# Interface mutations in an antibody Fv against a Rhizobium ProQ/FinO domain-containing protein

Target sequence: MTKPWTESQGVIPAASSDLNKAEAISVLLIRPIDLLPKSAGDPIRPFAIGIWNDIRALLKPDTAVTALRRAVSAYTHSKRYFLACAQPDAFRHDIDGNAIAPITEENRMAAQLAFTKVAKRSSDAPAPPLEPTPEPPEVSRAAQIRAGLLSRSKPKAAQPTPSSVQ

Starting Fv: VH: QVQLVQSGAEVKKPGSSVKVSCKASGGTSSNPVFHWVRQAPGQGLEWMGGIYLEDGETDYNQRFKGRVTITADESTSTAYMELSSLRSEDTAVYYCAREELGYNLYTYDDYWGQGTLVTVSS VL: DIVMTQTPLSLSVTPGQPASISCRSSQSLLEGNLDNYLHWYLQKPGQSPQLLIYFVALQASGVPDRFSGSGSGTDFTLKISRVEAEDVGVYYCMQDGHYPYTFGQGTKLEIK

Predicted structure:
């Protein structure tokens, strides 16, 4: 339908809403992760395929898996996250924030469409990106990915308690 | 392409129990969630609870507290829902649904079984 | 429990014409600054429910662009820009922002 954007906006800086969502993830983890923005202006880094296992391995004891799943989902389905994923020079990042692989054209197009839908959800539609910018990052840290992909054991997590509504 | 196949229809007497199975095939997600949703004849949908396949962690709608038990067998990718102390108002189609947990960012998919009719009558 | 109220409960539409379905929650579905946990399902005649729209406005896989969602807080809308024969069935909104997860009563869409 719509063509993929060819013009990069470069790094997409985190705004306060993105920082709140990132913090909602971070407070559930036993340690901070460099994948997530911490301060206004920090880059929003698209996540590696399968990153869930790496993030889940850091879940605090006695913390519900559902809470982490919801916090991660809210961050990855946000306006600026989709915008970052839609850039023609976008890369996926590991838990340490290293660029590891470019985002495929198909996934960039899906992100572009999702961005459009999310922007229309409230009111102000964003402008499309301007002409292409040549300076994409090309660094890959493929060796570091293997540690994350091989993690399979789950941490002990507390059972979610659906009682508060009563 | 995840396919969910549920066990067949059952006719039960009040006071008895029923156990419905839901077997998944396909799928690439880690730690999927199976949900159980029921629909009484001519009525809407009602969430009963769910289970994380790899963790075994469960959430229940408190309306069914004490009567529903949800379990799973990770080795067969099968979820089970057992409803005890059956009443005539428990007559419904029981659906399982699998939430595909993925971080490929752009697909959020949710797959449903064909439904299992449970009829509770004397 | 969060009560989800749909209007209308029944809708008869000439093919090619638009349709609009409202869903109102008894309390806000915006969980802090995270998101509105509101989704739409379609149950076609004789079929299981299928996810149509998630997080208010995002289309599930394979869902045509003629389906769109909007809203925030307590008031949400599903729109079909041009109804087709394959769109018949019962539409449900659902929230999963608070336990227990709850569905609206459903809106039956028929072709006139």
């Amino acid at each position: 339908m719509t063509k993929p954007w060819t013009e990069s906006q470069g790094v997409i800086p985190a705004a306060s809403s993105d920082l709140n969502k990132a913090e909602a993830i971070s407070v559930l983890l036993i340690r901070p992760i460099d994948l997530l923005p911490k301060s206004a202006g920090d880059p929003i880094r698209p996540f590696a395929i399968g990153i869930w296992n790496d993030i889940r391995a850091l879940l605090k004891p006695d913390t519900a898996v559902t809470a982490l799943r919801r916090a991660v989902s809210a961050y990855t389905h946000s306006k600026r996250y989709f915008l970052a994923c839609a850039q023609p020079d976008a890369f996926r990042h590991d838990i340490d924030g290293n660029a590891i692989a470019p985002i495929t054209e198909e996934n960039r197009m899906a992100a572009q469409l999702a961005f459009t839908k999310v922007a229309k959800r409230s009111s102000d539609a964003p402008a499309p990106p301007l002409e292409p910018t040549p300076e994409p990052p090309e660094v890959s840290r493929a060796a570091q990915i293997r540690a994350g992909l091989l993690s399979r054991s789950k941490p002990k997590a507390a059972q979610p308690t659906p009682s508060s509504v009563q | 392409q995840v396919q969910l196949v549920q066990s067949g229809a059952e006719v039960k007497k009040p006071g008895s129990s029923v156990k419905v199975s839901c077997k998944a095939s396909g799928g690439t997600s880690s730690n999927p969630v199976f949900h159980w949703v029921r629909q009484a004849p001519g009525q809407g949908l009602e969430w009963m609870g769910g289970i994380y396949l790899e963790d075994g962690e469960t959430d229940y709608n408190q309306r069914f507290k004490g009567r529903v038990t949800i379990t799973a067998d990770e080795s067969t990718s099968t979820a089970y829902m057992e409803l005890s102390s059956l009443r005539s108002e428990d007559t419904a189609v029981y659906y399982c649904a699998r939430e595909e947990l993925g971080y490929n960012l752009y697909t959020y998919d949710d797959y449903w079984g064909q439904g299992t009719l449970v009829t509770v009558s004397s | 429990d969060i009560v989800m109220t749909q209007t209308p409960l029944s809708l008869s539409v000439t093919p090619g014409q638009p349709a609009s379905i409202s869903c109102r929650s008894s309390q806000s579905l915006l969980e802090g600054n995270l998101d509105n946990y509101l989704h739409w399902y379609l149950q076609k005649p004789g079929q299981s429910p299928q996810l149509l729209i998630y997080f208010v406005a995002l289309q599930a896989s394979g869902v045509p662009d003629r389906f769109s969602g909007s809203g925030s807080g307590t008031d949400f809308t599903l729109k079909i820009s041009r109804v087709e024969a394959e769109d018949v069935g019962v539409y449900y909104c659902m929230q999963d922002g608070h336990y227990p997860y709850t569905f609206g009563q459903g809106t039956k869409l028929e072709i006139k």

The site on this Rhizobium ProQ/FinO domain-containing protein is largely helical, combining basic residues (Arg69, Arg70, Arg121) with a nonpolar patch around Phe82, Cys85 and Ala114. Heavy- and light-chain residues carry the prefixes H: and L:, target residues carry none, and numbering is sequential along each chain. All structures and binding effects are model predictions, which experiments might not reproduce. Each variant is built on and compared with the template, the best design so far.

## H:Asn104→His / L:Leu34→Gln

H:Asn104 grazes Ile49, Arg92 and Asn107, while L:Leu34 rests on Ala74 and forms a backbone hydrogen bond to Lys21. The variant ranks worse. Its binding geometry is uncertain, so contacts cannot explain the result.

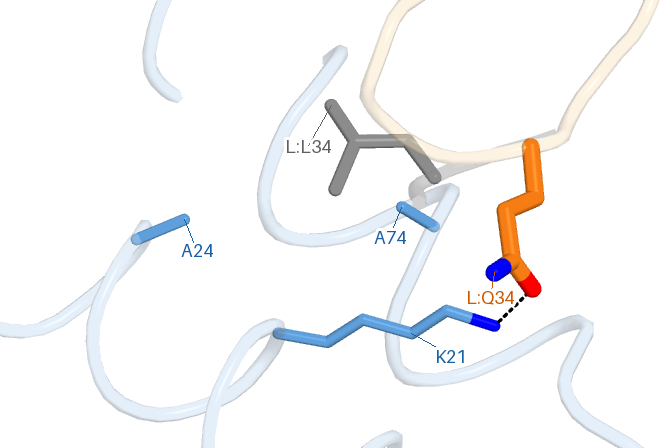
L:Leu34→Gln near Lys21, Ala24 and Ala74, with the old side chain gray, the new one orange and target residues blue. Throughout, dashed lines are the polar contacts of just the one model drawn; a bond that most other predictions lack is treated as absent in the text.

## H:Asp55→Ile / L:Gly97→Glu

H:Asp55 forms a salt bridge with Arg56, and the L:Gly97 backbone hydrogen-bonds to Arg70. Predicted affinity falls. No reliable complex emerges, although isoleucine necessarily forfeits the charge pair.

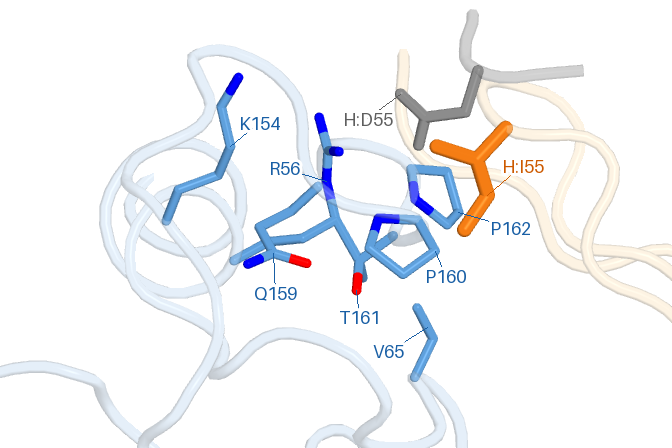
H:Asp55→Ile with Arg56, Val65 and Pro160.

## H:Tyr103→Ile / L:Leu58→Phe

H:Tyr103 lies against Ile51, Trp52 and Val72, and L:Leu58 against Phe82 and Ala114. The pair is predicted to be deleterious. Both replacements are hydrophobic, so shape may matter, but the model is too uncertain to show how.

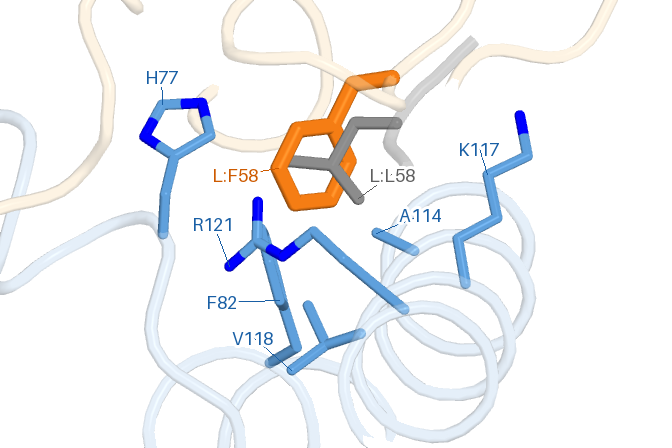
L:Leu58→Phe among His77, Phe82, Ala114 and Val118.

## H:Glu54→Trp / H:Leu105→Phe

H:Glu54 has no stable target contact, whereas H:Leu105 in CDR-H3 touches Tyr81. Predicted affinity is lower. The added aromatic bulk may fit poorly, though no dependable pose confirms this.

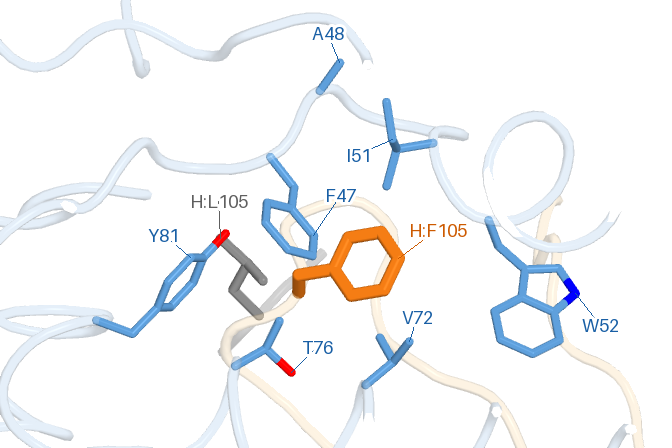
H:Leu105→Phe with Phe47, Trp52, Thr76 and Tyr81.

## L:Tyr54→Thr / L:Leu58→Glu

Framework residue L:Tyr54 brushes His77, and L:Leu58 in CDR-L2 covers Phe82 and Ala114. This variant ranks worse, leaving the starting Fv as the template. Its placement is unresolved, but a carboxylate would plausibly suit that nonpolar patch poorly.

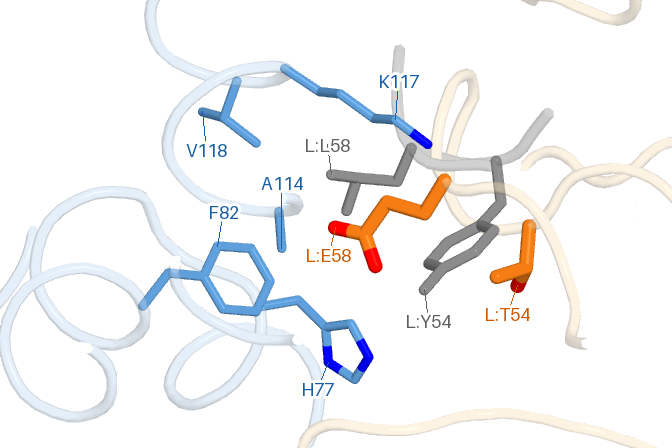
L:Tyr54→Thr / L:Leu58→Glu near His77, Phe82 and Ala114.

## H:Leu105→Val / L:Asp96→Ser

H:Leu105 contacts Tyr81, and L:Asp96 in CDR-L3 hydrogen-bonds to Arg70 through its backbone. The modelled interface improves, and the variant becomes the template.

In a shifted pose, H:Val105 meets Thr76 and L:Ser96 keeps the Arg70 bond, which needs no acidic side chain. L:Gly97 loses its own bond to Arg70, while L:Gly71 gains a backbone-to-backbone bond with Arg121. The gain may reflect this repositioning and cannot be assigned to either mutation.

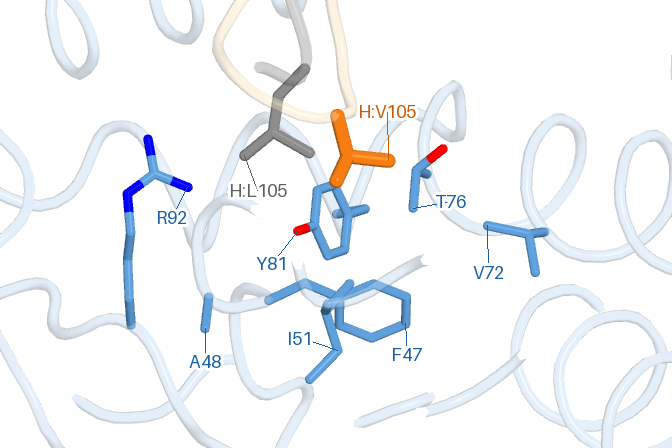
H:Leu105→Val with Phe47, Thr76 and Tyr81.

## H:Val105→Leu / H:Tyr106→Ile

H:Val105 touches Thr76. H:Tyr106 lies against Tyr81, Phe82, Cys85, Asn107, Ala110 and Ala111, and hydrogen-bonds to His77 and the Asn107 backbone. Predicted affinity rises sharply, and both mutations join L:Ser96 in the template.

The Fv moves again: the restored H:Leu105 reaches Phe47, and H:Ile106 retains Cys85, Asn107, Ala110 and Ala111. Neighbouring H:Asn104 now rests on Asn107 and forms a backbone hydrogen bond to Arg92. A compact aliphatic pair may seat CDR-H3 better, even though isoleucine touches less of the target than tyrosine.

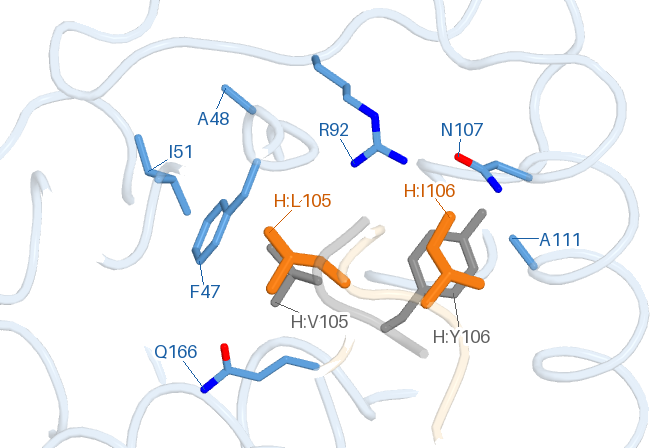
H:Val105→Leu / H:Tyr106→Ile with Phe47, Arg92, Asn107 and Ala111.

## H:Asn104→Ser / L:His39→Thr

H:Asn104 engages Arg92 and Asn107, while L:His39 makes no consistent target contact. The variant ranks far worse. Serine only skims both partners, and the altered pose loses the H:Tyr103–Ile49 and H:Leu105–Phe47 contacts, despite gaining an L:Asp35–Lys21 salt bridge. Asparagine may brace the loop, although L:Thr39 could act indirectly.

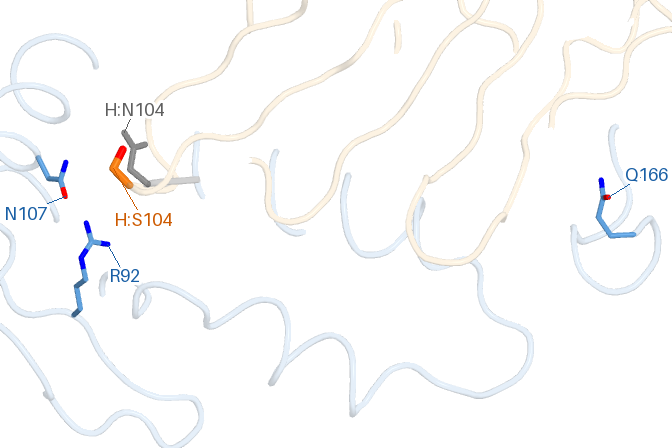
H:Asn104→Ser beside Arg92 and Asn107.

## H:Asn31→Trp / H:Glu99→Leu

The H:Asn31 backbone in CDR-H1 bonds to Arg69, and H:Glu99 has no regular partner on the target. The modelled interface deteriorates markedly. H:Trp31 leans on Arg69 and Ser73 without that bond, and H:Leu101 leaves Arg69. Disturbed packing around this arginine is a plausible cause.

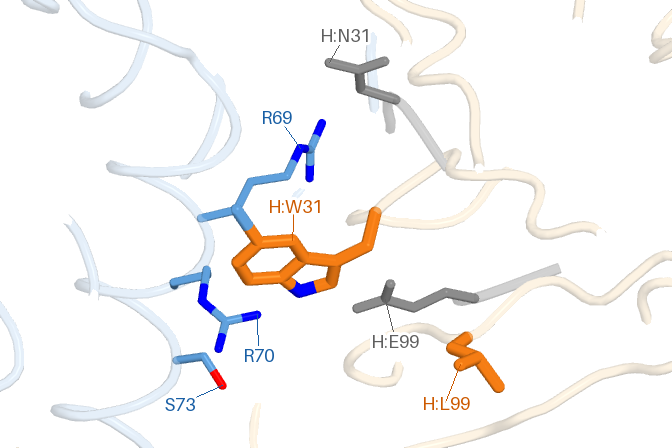
H:Asn31→Trp / H:Glu99→Leu with Arg69, Arg70 and Ser73, the old binder superimposed on the new pose.

## L:Leu34→His / L:Val56→Ile

L:Leu34 sits against Lys21 and Ala74, and L:Val56 against Arg121. Predicted affinity falls. L:Ile56 keeps its partner, but L:His34 merely grazes Arg70, and H:Leu101 slips from Arg69. Together with the earlier glutamine variant, this suggests that L:34 prefers a nonpolar side chain.

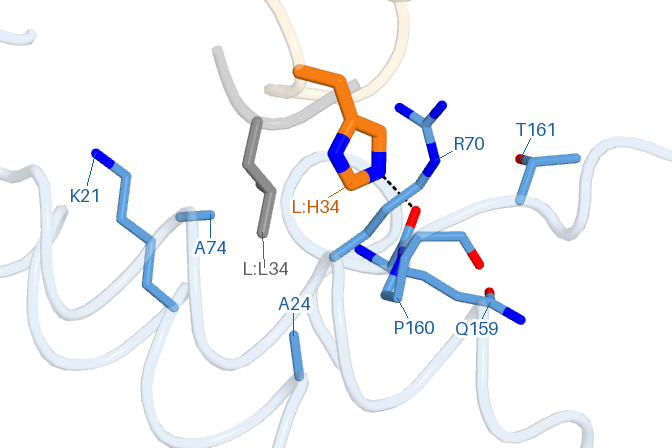
L:Leu34→His near Lys21, Arg70 and Ala74.

## H:His35→Thr / L:Asn33→Ile

H:His35 lacks a persistent target contact, while L:Asn33 in CDR-L1 hydrogen-bonds to Arg70. The combination is predicted to be deleterious. L:Ile33 instead meets Asn20, Lys21 and Ile145, and the H:Leu101–Arg69 contact disappears. The new packing apparently does not compensate for the lost arginine interactions.

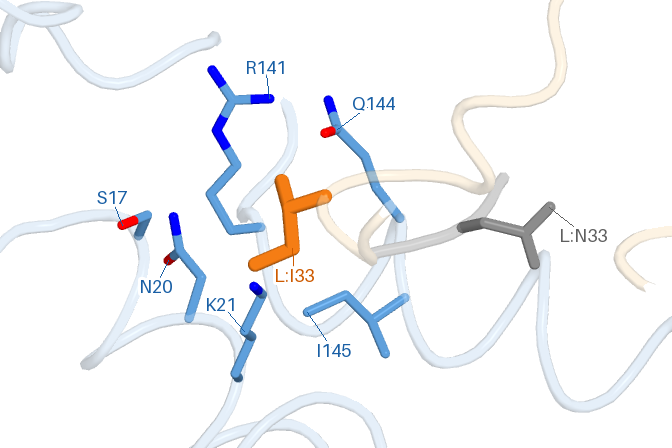
L:Asn33→Ile with Asn20, Lys21 and Ile145, the old binder overlaid on the new pose.

## L:Tyr37→Ala / L:His98→Ala

L:Tyr37 lies along Arg70, and L:His98 lightly touches Lys156. Predicted affinity is much lower. Neither alanine holds a target contact, and the L:Ser96–Arg70 bond is among the losses elsewhere. The tyrosine ring may help position Arg70, which a methyl group is too small to do.

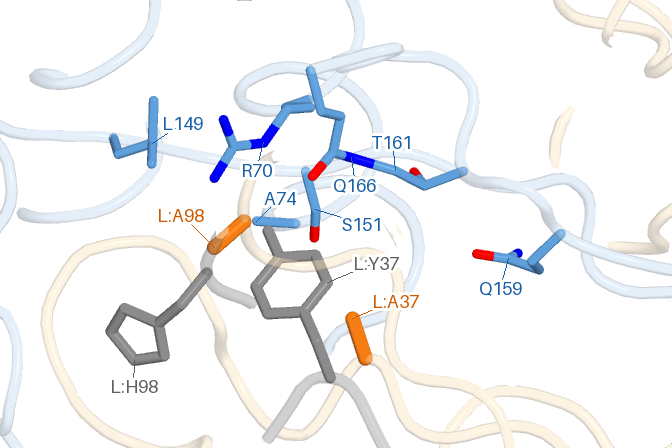
L:Tyr37→Ala / L:His98→Ala with Arg70, Ala74 and Gln159.

## H:Glu57→Ile / H:Glu99→Leu

H:Glu57 skirts Ala64, Val65 and Thr66, and H:Glu99 has no stable target contact. The variant ranks much worse. H:Ile57 reaches Ala157, while H:Leu101 again parts from Arg69. Direct contacts explain little here, and H:Glu99 may instead support the conformation of CDR-H3.

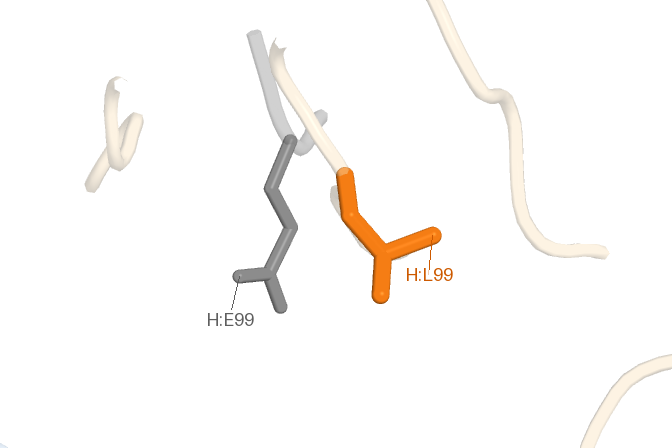
H:Glu99→Leu, the old binder overlaid on the new pose, with no target residue near enough to draw.

## H:Leu101→Thr / L:Ser96→His

H:Leu101 rests on Arg69, and the L:Ser96 backbone bonds to Arg70. Predicted affinity falls steeply. Threonine scarcely reaches Arg69, and L:His96 exchanges Arg70 for hydrogen bonds to Ala157, Ala158 and Gln159. The longer leucine probably covers the aliphatic part of Arg69 better, and bonds to the target's tail seem a poor substitute.

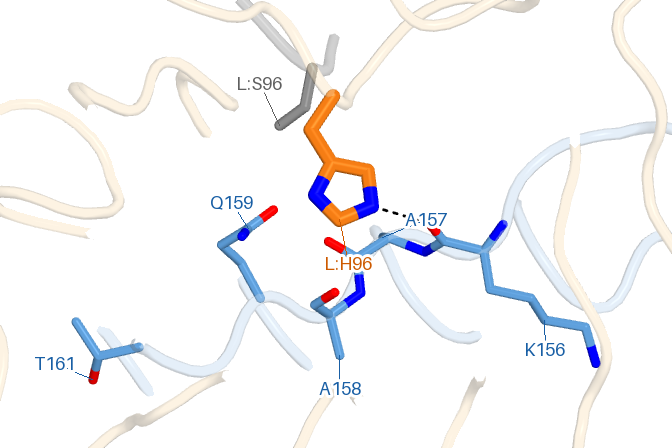
L:Ser96→His beside Ala157, Ala158 and Gln159.

## H:Glu99→Lys / L:Leu58→Glu

H:Glu99 makes no lasting target contact, whereas L:Leu58 nestles among His77, Phe82, Ala114 and Val118. The pair is predicted to be strongly deleterious. L:Glu58 leaves that patch for a salt bridge with Arg121. H:Asn31 and H:Leu101 release Arg69, which pairs with H:Asp55. The new salt bridges apparently cannot replace the lost packing, and the charge reversal at H:99 may contribute.

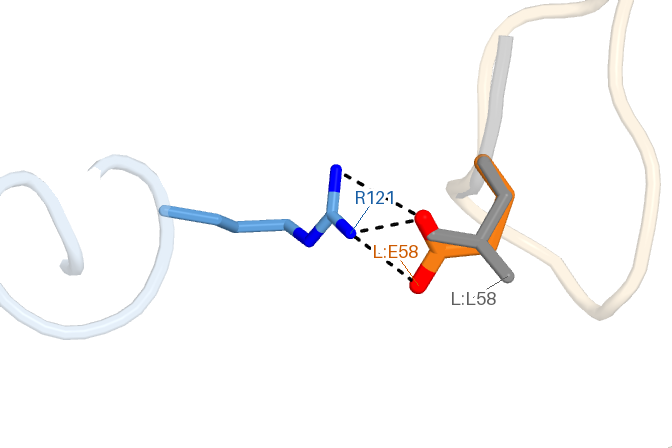
L:Leu58→Glu with Arg121, the old binder superimposed on the new pose.

## L:Asn33→Glu / L:Ser96→His

Both original residues hydrogen-bond to Arg70, L:Ser96 through its backbone. The modelled interface deteriorates. Here L:His96 preserves the backbone bond, but L:Glu33 only brushes Ala24, Ala71 and Ala74. Losing the asparagine bond may be responsible, although L:Leu34 and L:Tyr101 gain contacts with Arg70.

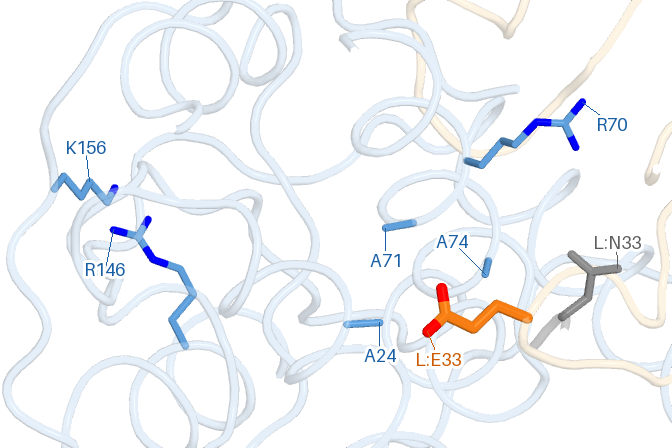
L:Asn33→Glu near Ala24, Arg70, Ala71 and Ala74.

## The best-ranked design and what the target favors

The best design carries H:Tyr106→Ile / L:Asp96→Ser, with H:105 back at leucine. Its interface is confidently modelled, and its predicted affinity is far higher than that of the starting Fv.

Final Fv: VH: QVQLVQSGAEVKKPGSSVKVSCKASGGTSSNPVFHWVRQAPGQGLEWMGGIYLEDGETDYNQRFKGRVTITADESTSTAYMELSSLRSEDTAVYYCAREELGYNLITYDDYWGQGTLVTVSS VL: DIVMTQTPLSLSVTPGQPASISCRSSQSLLEGNLDNYLHWYLQKPGQSPQLLIYFVALQASGVPDRFSGSGSGTDFTLKISRVEAEDVGVYYCMQSGHYPYTFGQGTKLEIK

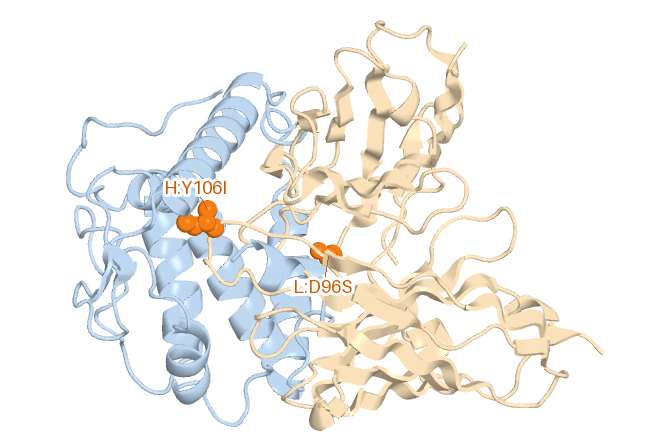
The final complex, with the target pale blue, the binder pale orange and side chains that differ from the start as orange spheres.

Because the mutations come in pairs, preferences at single positions are inferences. The predictions favor medium-sized aliphatic residues on the nonpolar surfaces: H:Ile106 against Cys85, Ala110 and Ala111, H:Leu105 against Phe47, L:Leu58 by Phe82 and Val118, and L:Leu34 by Ala74. They also favor surrounding the target's arginines with packing and neutral hydrogen bonds: H:Asn31, H:Tyr52 and H:Leu101 at Arg69, L:Asn33, L:Tyr37 and L:Ser96 at Arg70, and H:Asn104 at Arg92.

The predictions disfavor variants that shorten H:Leu101, H:Asn104 or L:Tyr37, place phenylalanine at H:105 or L:58, make L:34 polar, or replace H:Glu99 despite its lack of steady target contact. Although the site is basic, they give no support to introducing glutamate at L:33, L:58 or L:97.